The target is a DUF402 domain-containing protein from Clostridium, possibly a single domain of it. Its binding site is built largely from β-strands bearing aliphatic and aromatic side chains, together with loops and an acidic helical stretch.

Target sequence: MIKRKWLNRDEVKTILEKEVIIKYRNDEFFTGYVSILDLKKVEKTTIVNICGKDRCVLKDGHKWVQWLPKGEKYSVIAIYDENKYLTEWYVDILKNQGTEENGMPYYDDLFLDVVIFRDGSMILLDEDELLEALNNKEITREEYDLAYEEGKKILNRFRDNIDKEVKYTEEMVSYIEK

Starting minibinder, 63 residues: DVIRFDDMTPDEQRFALRMAHIVALRGGDDEISEAAREFIEKLQEGRLTREEFQAARDFARRQ

Co-folded model of the target and the binder:
Amino acid sequence: MIKRKWLNRDEVKTILEKEVIIKYRNDEFFTGYVSILDLKKVEKTTIVNICGKDRCVLKDGHKWVQWLPKGEKYSVIAIYDENKYLTEWYVDILKNQGTEENGMPYYDDLFLDVVIFRDGSMILLDEDELLEALNNKEITREEYDLAYEEGKKILNRFRDNIDKEVKYTEEMVSYIEK
Amino acid sequence: DVIRFDDMTPDEQRFALRMAHIVALRGGDDEISEAAREFIEKLQEGRLTREEFQAARDFARRQ
Repeated sequence: MIKRKWLNRDEVKTILEKEVIIKYRNDEFFTGYVSILDLKKVEKTTIVNICGKDRCVLKDGHKWVQWLPKGEKYSVIAIYDENKYLTEWYVDILKNQGTEENGMPYYDDLFLDVVIFRDGSMILLDEDELLEALNNKEITREEYDLAYEEGKKILNRFRDNIDKEVKYTEEMVSYIEK
Repeated sequence: DVIRFDDMTPDEQRFALRMAHIVALRGGDDEISEAAREFIEKLQEGRLTREEFQAARDFARRQ
């Protein structure tokens, strides 16, 4: 099933207390929605060991820096840990995006996700869910192919220059926190 | 037999990472979110067996 996600993340029940900033940015650097969530309290600290390193994906004091570029088929959550280090980008590939009547930005998740850790490790997730959606006719062959095409572009972008992506993320933080 | 992070294949690591992100980013009250919470809790505490790991994979495949 295609799942809708909202930039305020009210649907995420493992976040118990948060502070939310959402802005629309429209300049030569970026057009679209940008956001920071300060996670004040989460249900439980979540850590997994991937590629020989502990990766904490949910903890009190994490900051989620988000962007939803207008007209694009991806959305980013960049995670800063409680010590203010950028540790991960989580990239959703999208079917579509929009704005609810109350003004809340949303997107419809197209299953495929790209995870990039700050050390350069990169992982493509949920390929089986994407294939199952195609087989169940929830998405078209064209949507299936475009999901992989978009995921590949994201992987290449981070592989080519991850330090540039760090600077890009820091520019978003600077803009949002003004 | 208890599974350890060091013993996981790349495919098993991807599944564990998927479960962690279900907890962190989906965080729902549905069956897969509850399964992911239990999976991650046991894995983090060093009490997840290989049978439980495979059962979680089979359950997630049916979702």

All structures and binding outcomes described here are computed predictions, and none has been measured. Each mutant is compared with its parent sequence, the best design up to that point. Mutations always refer to the binder.

The first mutant combines R18V and L25I in helix 1. R18 forms salt bridges with target D126 and E129, while L25 rests against target W64 and Y90. Predicted affinity decreases sharply. I25 keeps both aromatic neighbours, but V18 only grazes target D126. The lost salt bridges are the likeliest cause, although the two mutations are not separated.

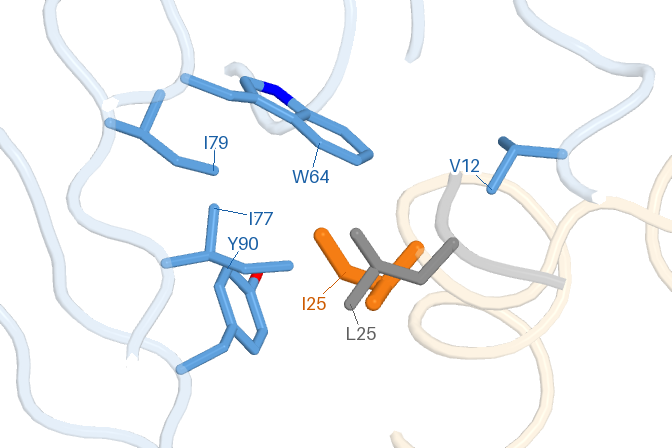
L25I beside target W64, I77, I79 and Y90, with the old side chain gray, the new one orange and target residues blue. Here and below, any dashes link polar atoms that lie close in one sampled model; the text goes by what most predictions agree on, which may be fewer bonds.

F5I and I40L alter a loop phenylalanine lying against target V48 and N49, and a helix 2 isoleucine that brushes target T46 and V48. This mutant ranks far worse. I5 retains only target N49, L40 makes little contact, and binder Q44 loses its hydrogen bonds to the target backbone. Either mutation may loosen the fit along this strand.

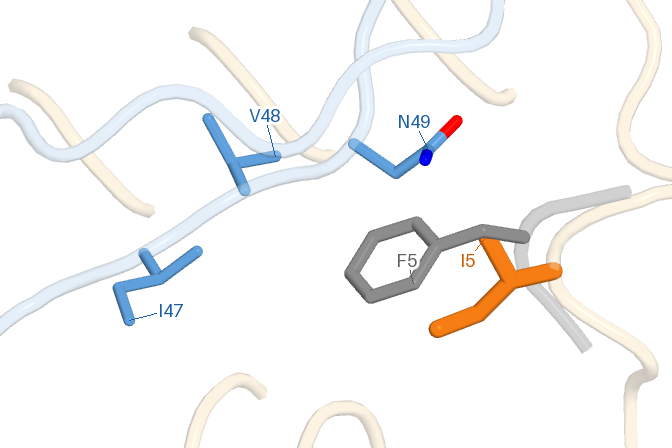
F5I with target I47, V48 and N49.

R14N shortens a helix 1 side chain that lies across target I123 and L125. The mutation is predicted to be strongly damaging. N14 scarcely reaches either residue, suggesting that the position needs the length of arginine, and perhaps its charge.

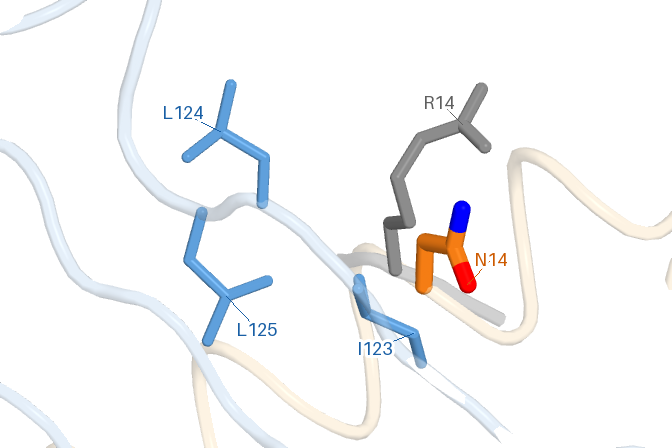
R14N with target I123, L124 and L125.

R14Y replaces the same arginine, together with A24S at a methyl group touching target V57 and L58. The pair substantially underperforms in silico. No reliable binding pose emerges, so contacts cannot explain the result, though a serine hydroxyl may be poorly suited to these nonpolar neighbours.

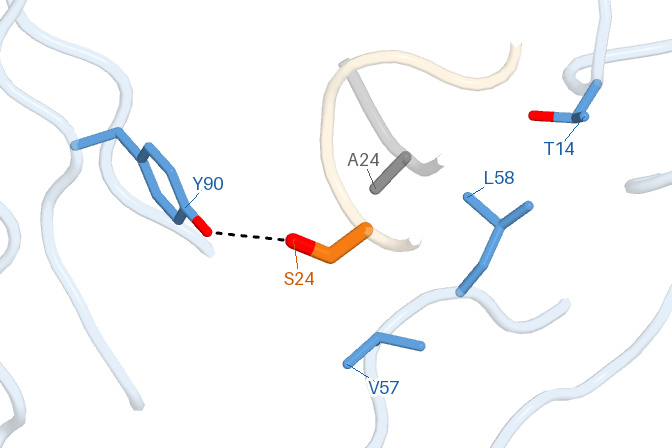
A24S with target T14, V57, L58 and Y90.

I40K places a charge where isoleucine lightly touches target T46 and V48. Predicted affinity falls steeply, and the binder cannot be placed with confidence. One possible reason is the cost of removing water from lysine near a partly hydrophobic surface.

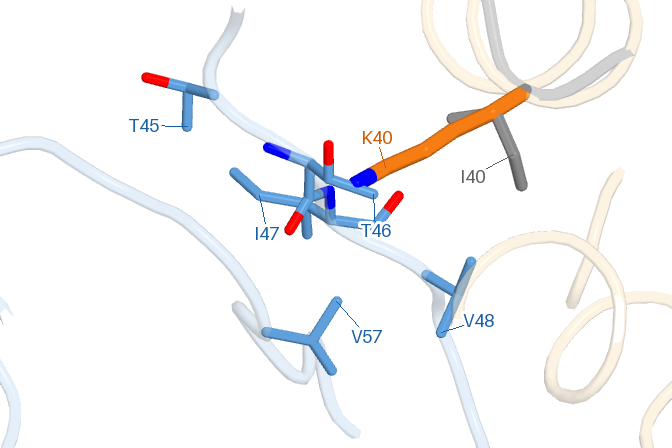
I40K laid onto the earlier design's pose, with target T46, I47, V48 and V57.

L25F puts an aromatic ring in place of the leucine next to target W64 and Y90. The mutant ranks better and becomes the parent sequence. F25 keeps both contacts and also reaches target I77 and I79, probably filling this hydrophobic pocket more completely. Elsewhere, binder R14 exchanges its contact with target L125 for a hydrogen bond to the backbone of target L124.

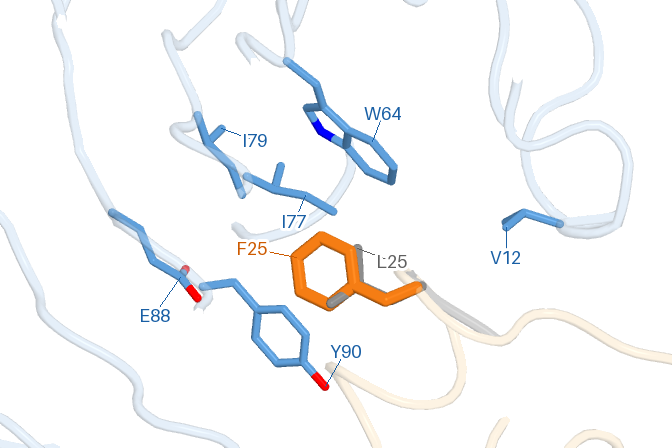
L25F with target W64, I77, I79 and Y90.

Q13V and A24Y change a glutamine that now touches target I50 and the alanine facing target V57 and L58. Together they are predicted to be severely damaging. The modelled pose is too uncertain to interpret. Tyrosine may be too large for the space around alanine, but Q13V could also contribute.

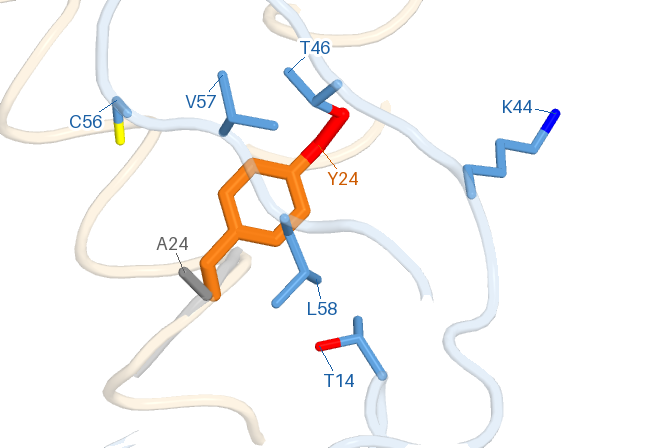
A24Y with target T14, T46, V57 and L58.

The next mutant carries H21D and V23L in helix 1. H21 contacts target V57, Y90 and V115 and hydrogen-bonds to target E88, while the V23 backbone bonds to target T14. Predicted affinity decreases. L23 preserves the backbone bond. D21 gains a salt bridge with target R55 but keeps only Y90 among its former partners. The new ion pair apparently fails to compensate, although V23L may share responsibility.

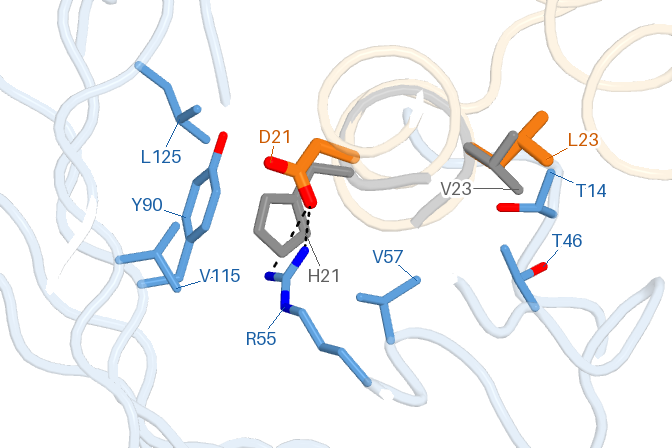
H21D and V23L with target T14, R55, V57, Y90 and V115.

L17A trims a helix 1 leucine seated among target V48, I50, F117 and L125, while A24N enlarges the alanine beside target V57 and L58. The mutant ranks much worse. There is no dependable model of the complex, but removing hydrophobic bulk and crowding an amide against nonpolar residues are both plausible penalties.

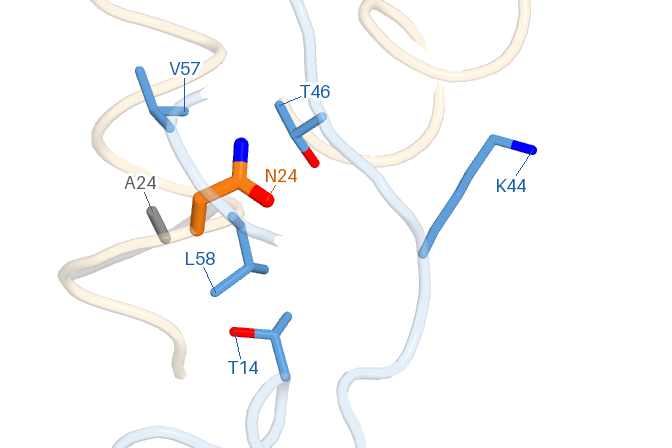
A24N laid onto the earlier design's pose, with target T14, V57 and L58.

R14K and R18K exchange two arginines for lysines. R14 touches target I123 and bonds to the backbone of target L124, and R18 pairs with target D126 and E129. This mutant outperforms the parent sequence in silico, and both mutations are carried forward. The lysines preserve these interactions, and K14 adds contact with target L125. Slimmer cationic side chains may fit more easily, though neither mutation can be credited alone.

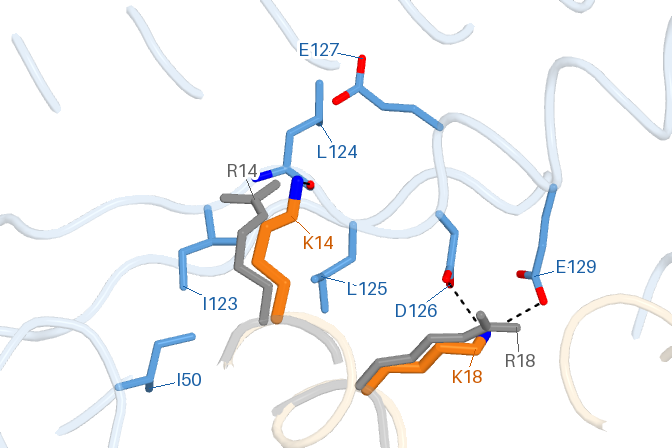
R14K and R18K with target I123, L124, L125, D126 and E129.

D6Y and I40M replace a loop aspartate with no consistent target contact and the isoleucine that skims target T46 and V48. Predicted affinity increases, making this the new parent sequence. Y6 lies against target N49 and D54 and hydrogen-bonds to the latter, while M40 settles onto target T46. The gain probably comes from extending the interface at one or both positions.

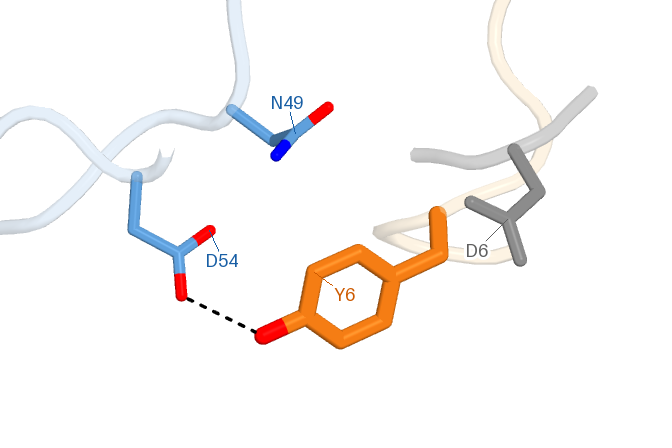
D6Y with target N49 and D54.

F5M and F25L remove two rings, the first lying along target I47, V48 and N49, the second among target W64, I77, I79 and Y90. The pair is predicted to be tolerated, ranking about level with the parent sequence, which is retained. M5 loses target I47, and L25 loses target I77 and I79. Given the earlier benefit of L25F, these contacts do not explain the neutral result, although methionine or small shifts elsewhere may compensate.

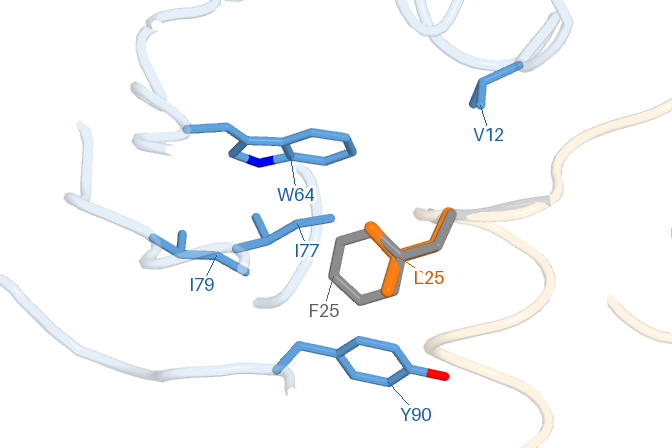
F25L with target W64, I77, I79 and Y90.

K14W substitutes an indole for the lysine that touches target I123 and L125 and bonds to the backbone of target L124. Predicted affinity drops markedly. W14 contacts target I50 and I123 but lacks the hydrogen bond, and binder Y6 loses its bond to target D54. Hydrophobic bulk appears to be a poor substitute for a flexible, charged donor here.

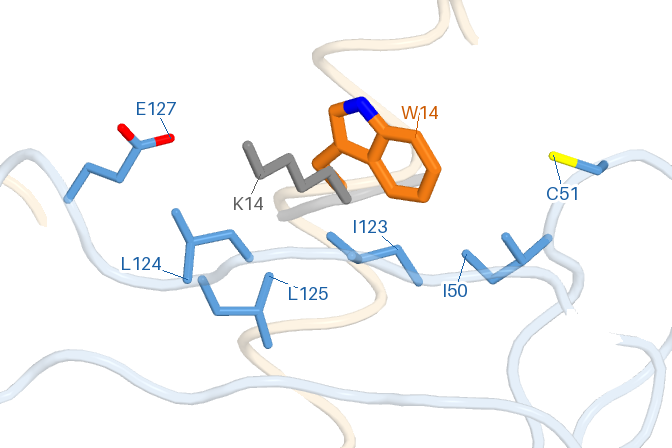
K14W with target I50, I123, L124 and L125.

K18I and F25V introduce β-branched residues at the lysine paired with target D126 and E129 and at the ring in the target's W64 pocket. The mutant underperforms by a wide margin in silico. Its binding mode is unresolved, but isoleucine cannot form salt bridges, valine probably underfills the pocket, and both are less favorable in a helix.

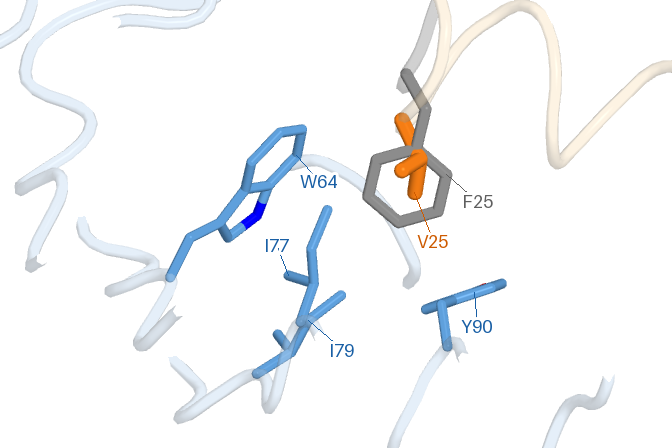
F25V with target W64, I77, I79 and Y90.

Q13E adds a charge where glutamine touches target N49 and I50, and K14R restores arginine alongside target I123 to L125. Predicted affinity is essentially unchanged, and neither mutation is kept. E13 still contacts target I50, and R14 packs less but maintains the bond to the backbone of target L124. Either basic residue therefore seems workable at position 14.

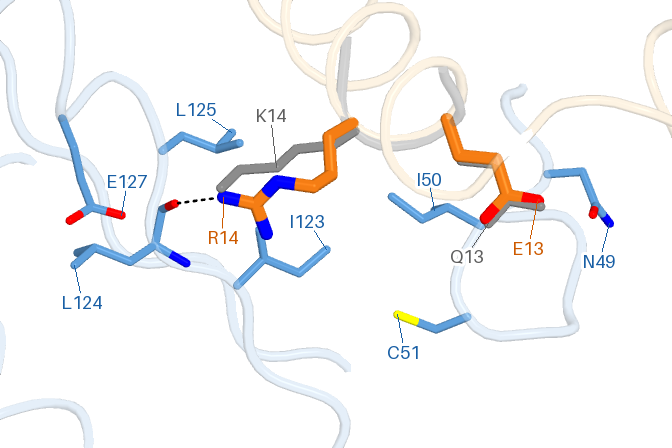
Q13E and K14R with target N49, I50, I123, L124 and L125.

F25W enlarges the ring among target W64, I77, I79 and Y90, while R37K alters a helix 2 arginine that touches target T14 and pairs with target E43. The mutant ranks far worse. W25 gains a hydrogen bond to the backbone of target V57 but loses target I77, and K37 makes no lasting contact. An overfilled pocket, the missing salt bridge or both could be responsible.

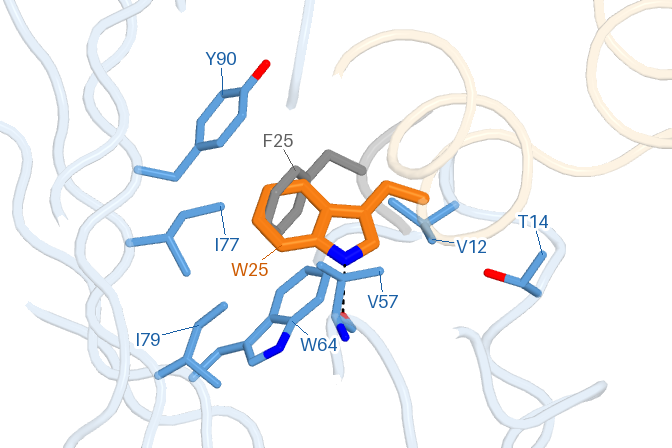
F25W with target V57, W64, I77, I79 and Y90.

The best design carries D6Y, R14K, R18K, L25F and I40M. It ranks far better than the starting minibinder, and its interface is predicted with confidence.

Final sequence: DVIRFYDMTPDEQKFALKMAHIVAFRGGDDEISEAAREFMEKLQEGRLTREEFQAARDFARRQ

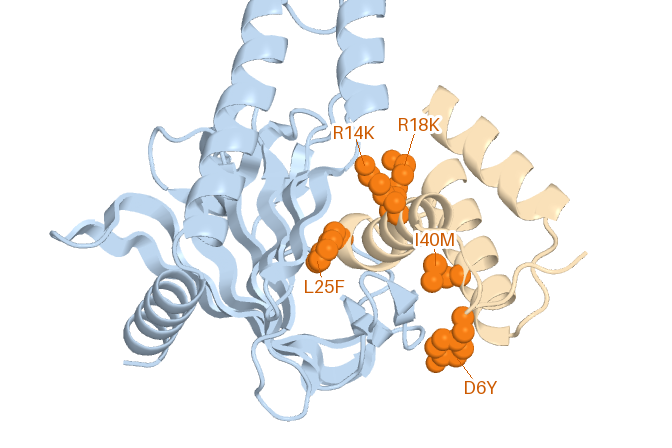
The final complex, with the target pale blue, the binder pale orange and side chains that differ from the start as orange spheres.

The predictions favor a binder whose first helix covers the target's hydrophobic strands with L17, H21 and a small A24, with H21 also bonding to target E88. Phenylalanine at position 25 gives the fullest modelled contact with target W64, I77, I79 and Y90, although leucine remains workable. Long, basic side chains are preferred at position 14, to reach the backbone of target L124, and at position 18, to pair with target D126 and E129. Around this core, the favored binder has phenylalanine or possibly methionine at position 5, Y6 together with M40, R37 opposite target E43, and Q44 bonding to the target backbone.

The predictions argue most directly against asparagine or tryptophan at binder position 14 and lysine at position 40. Less certainly, because the evidence comes from paired mutations, they disfavor losing the charge at 18, shortening 17, placing an acid at 21, making 24 polar or bulky, and using β-branched residues or tryptophan at 25.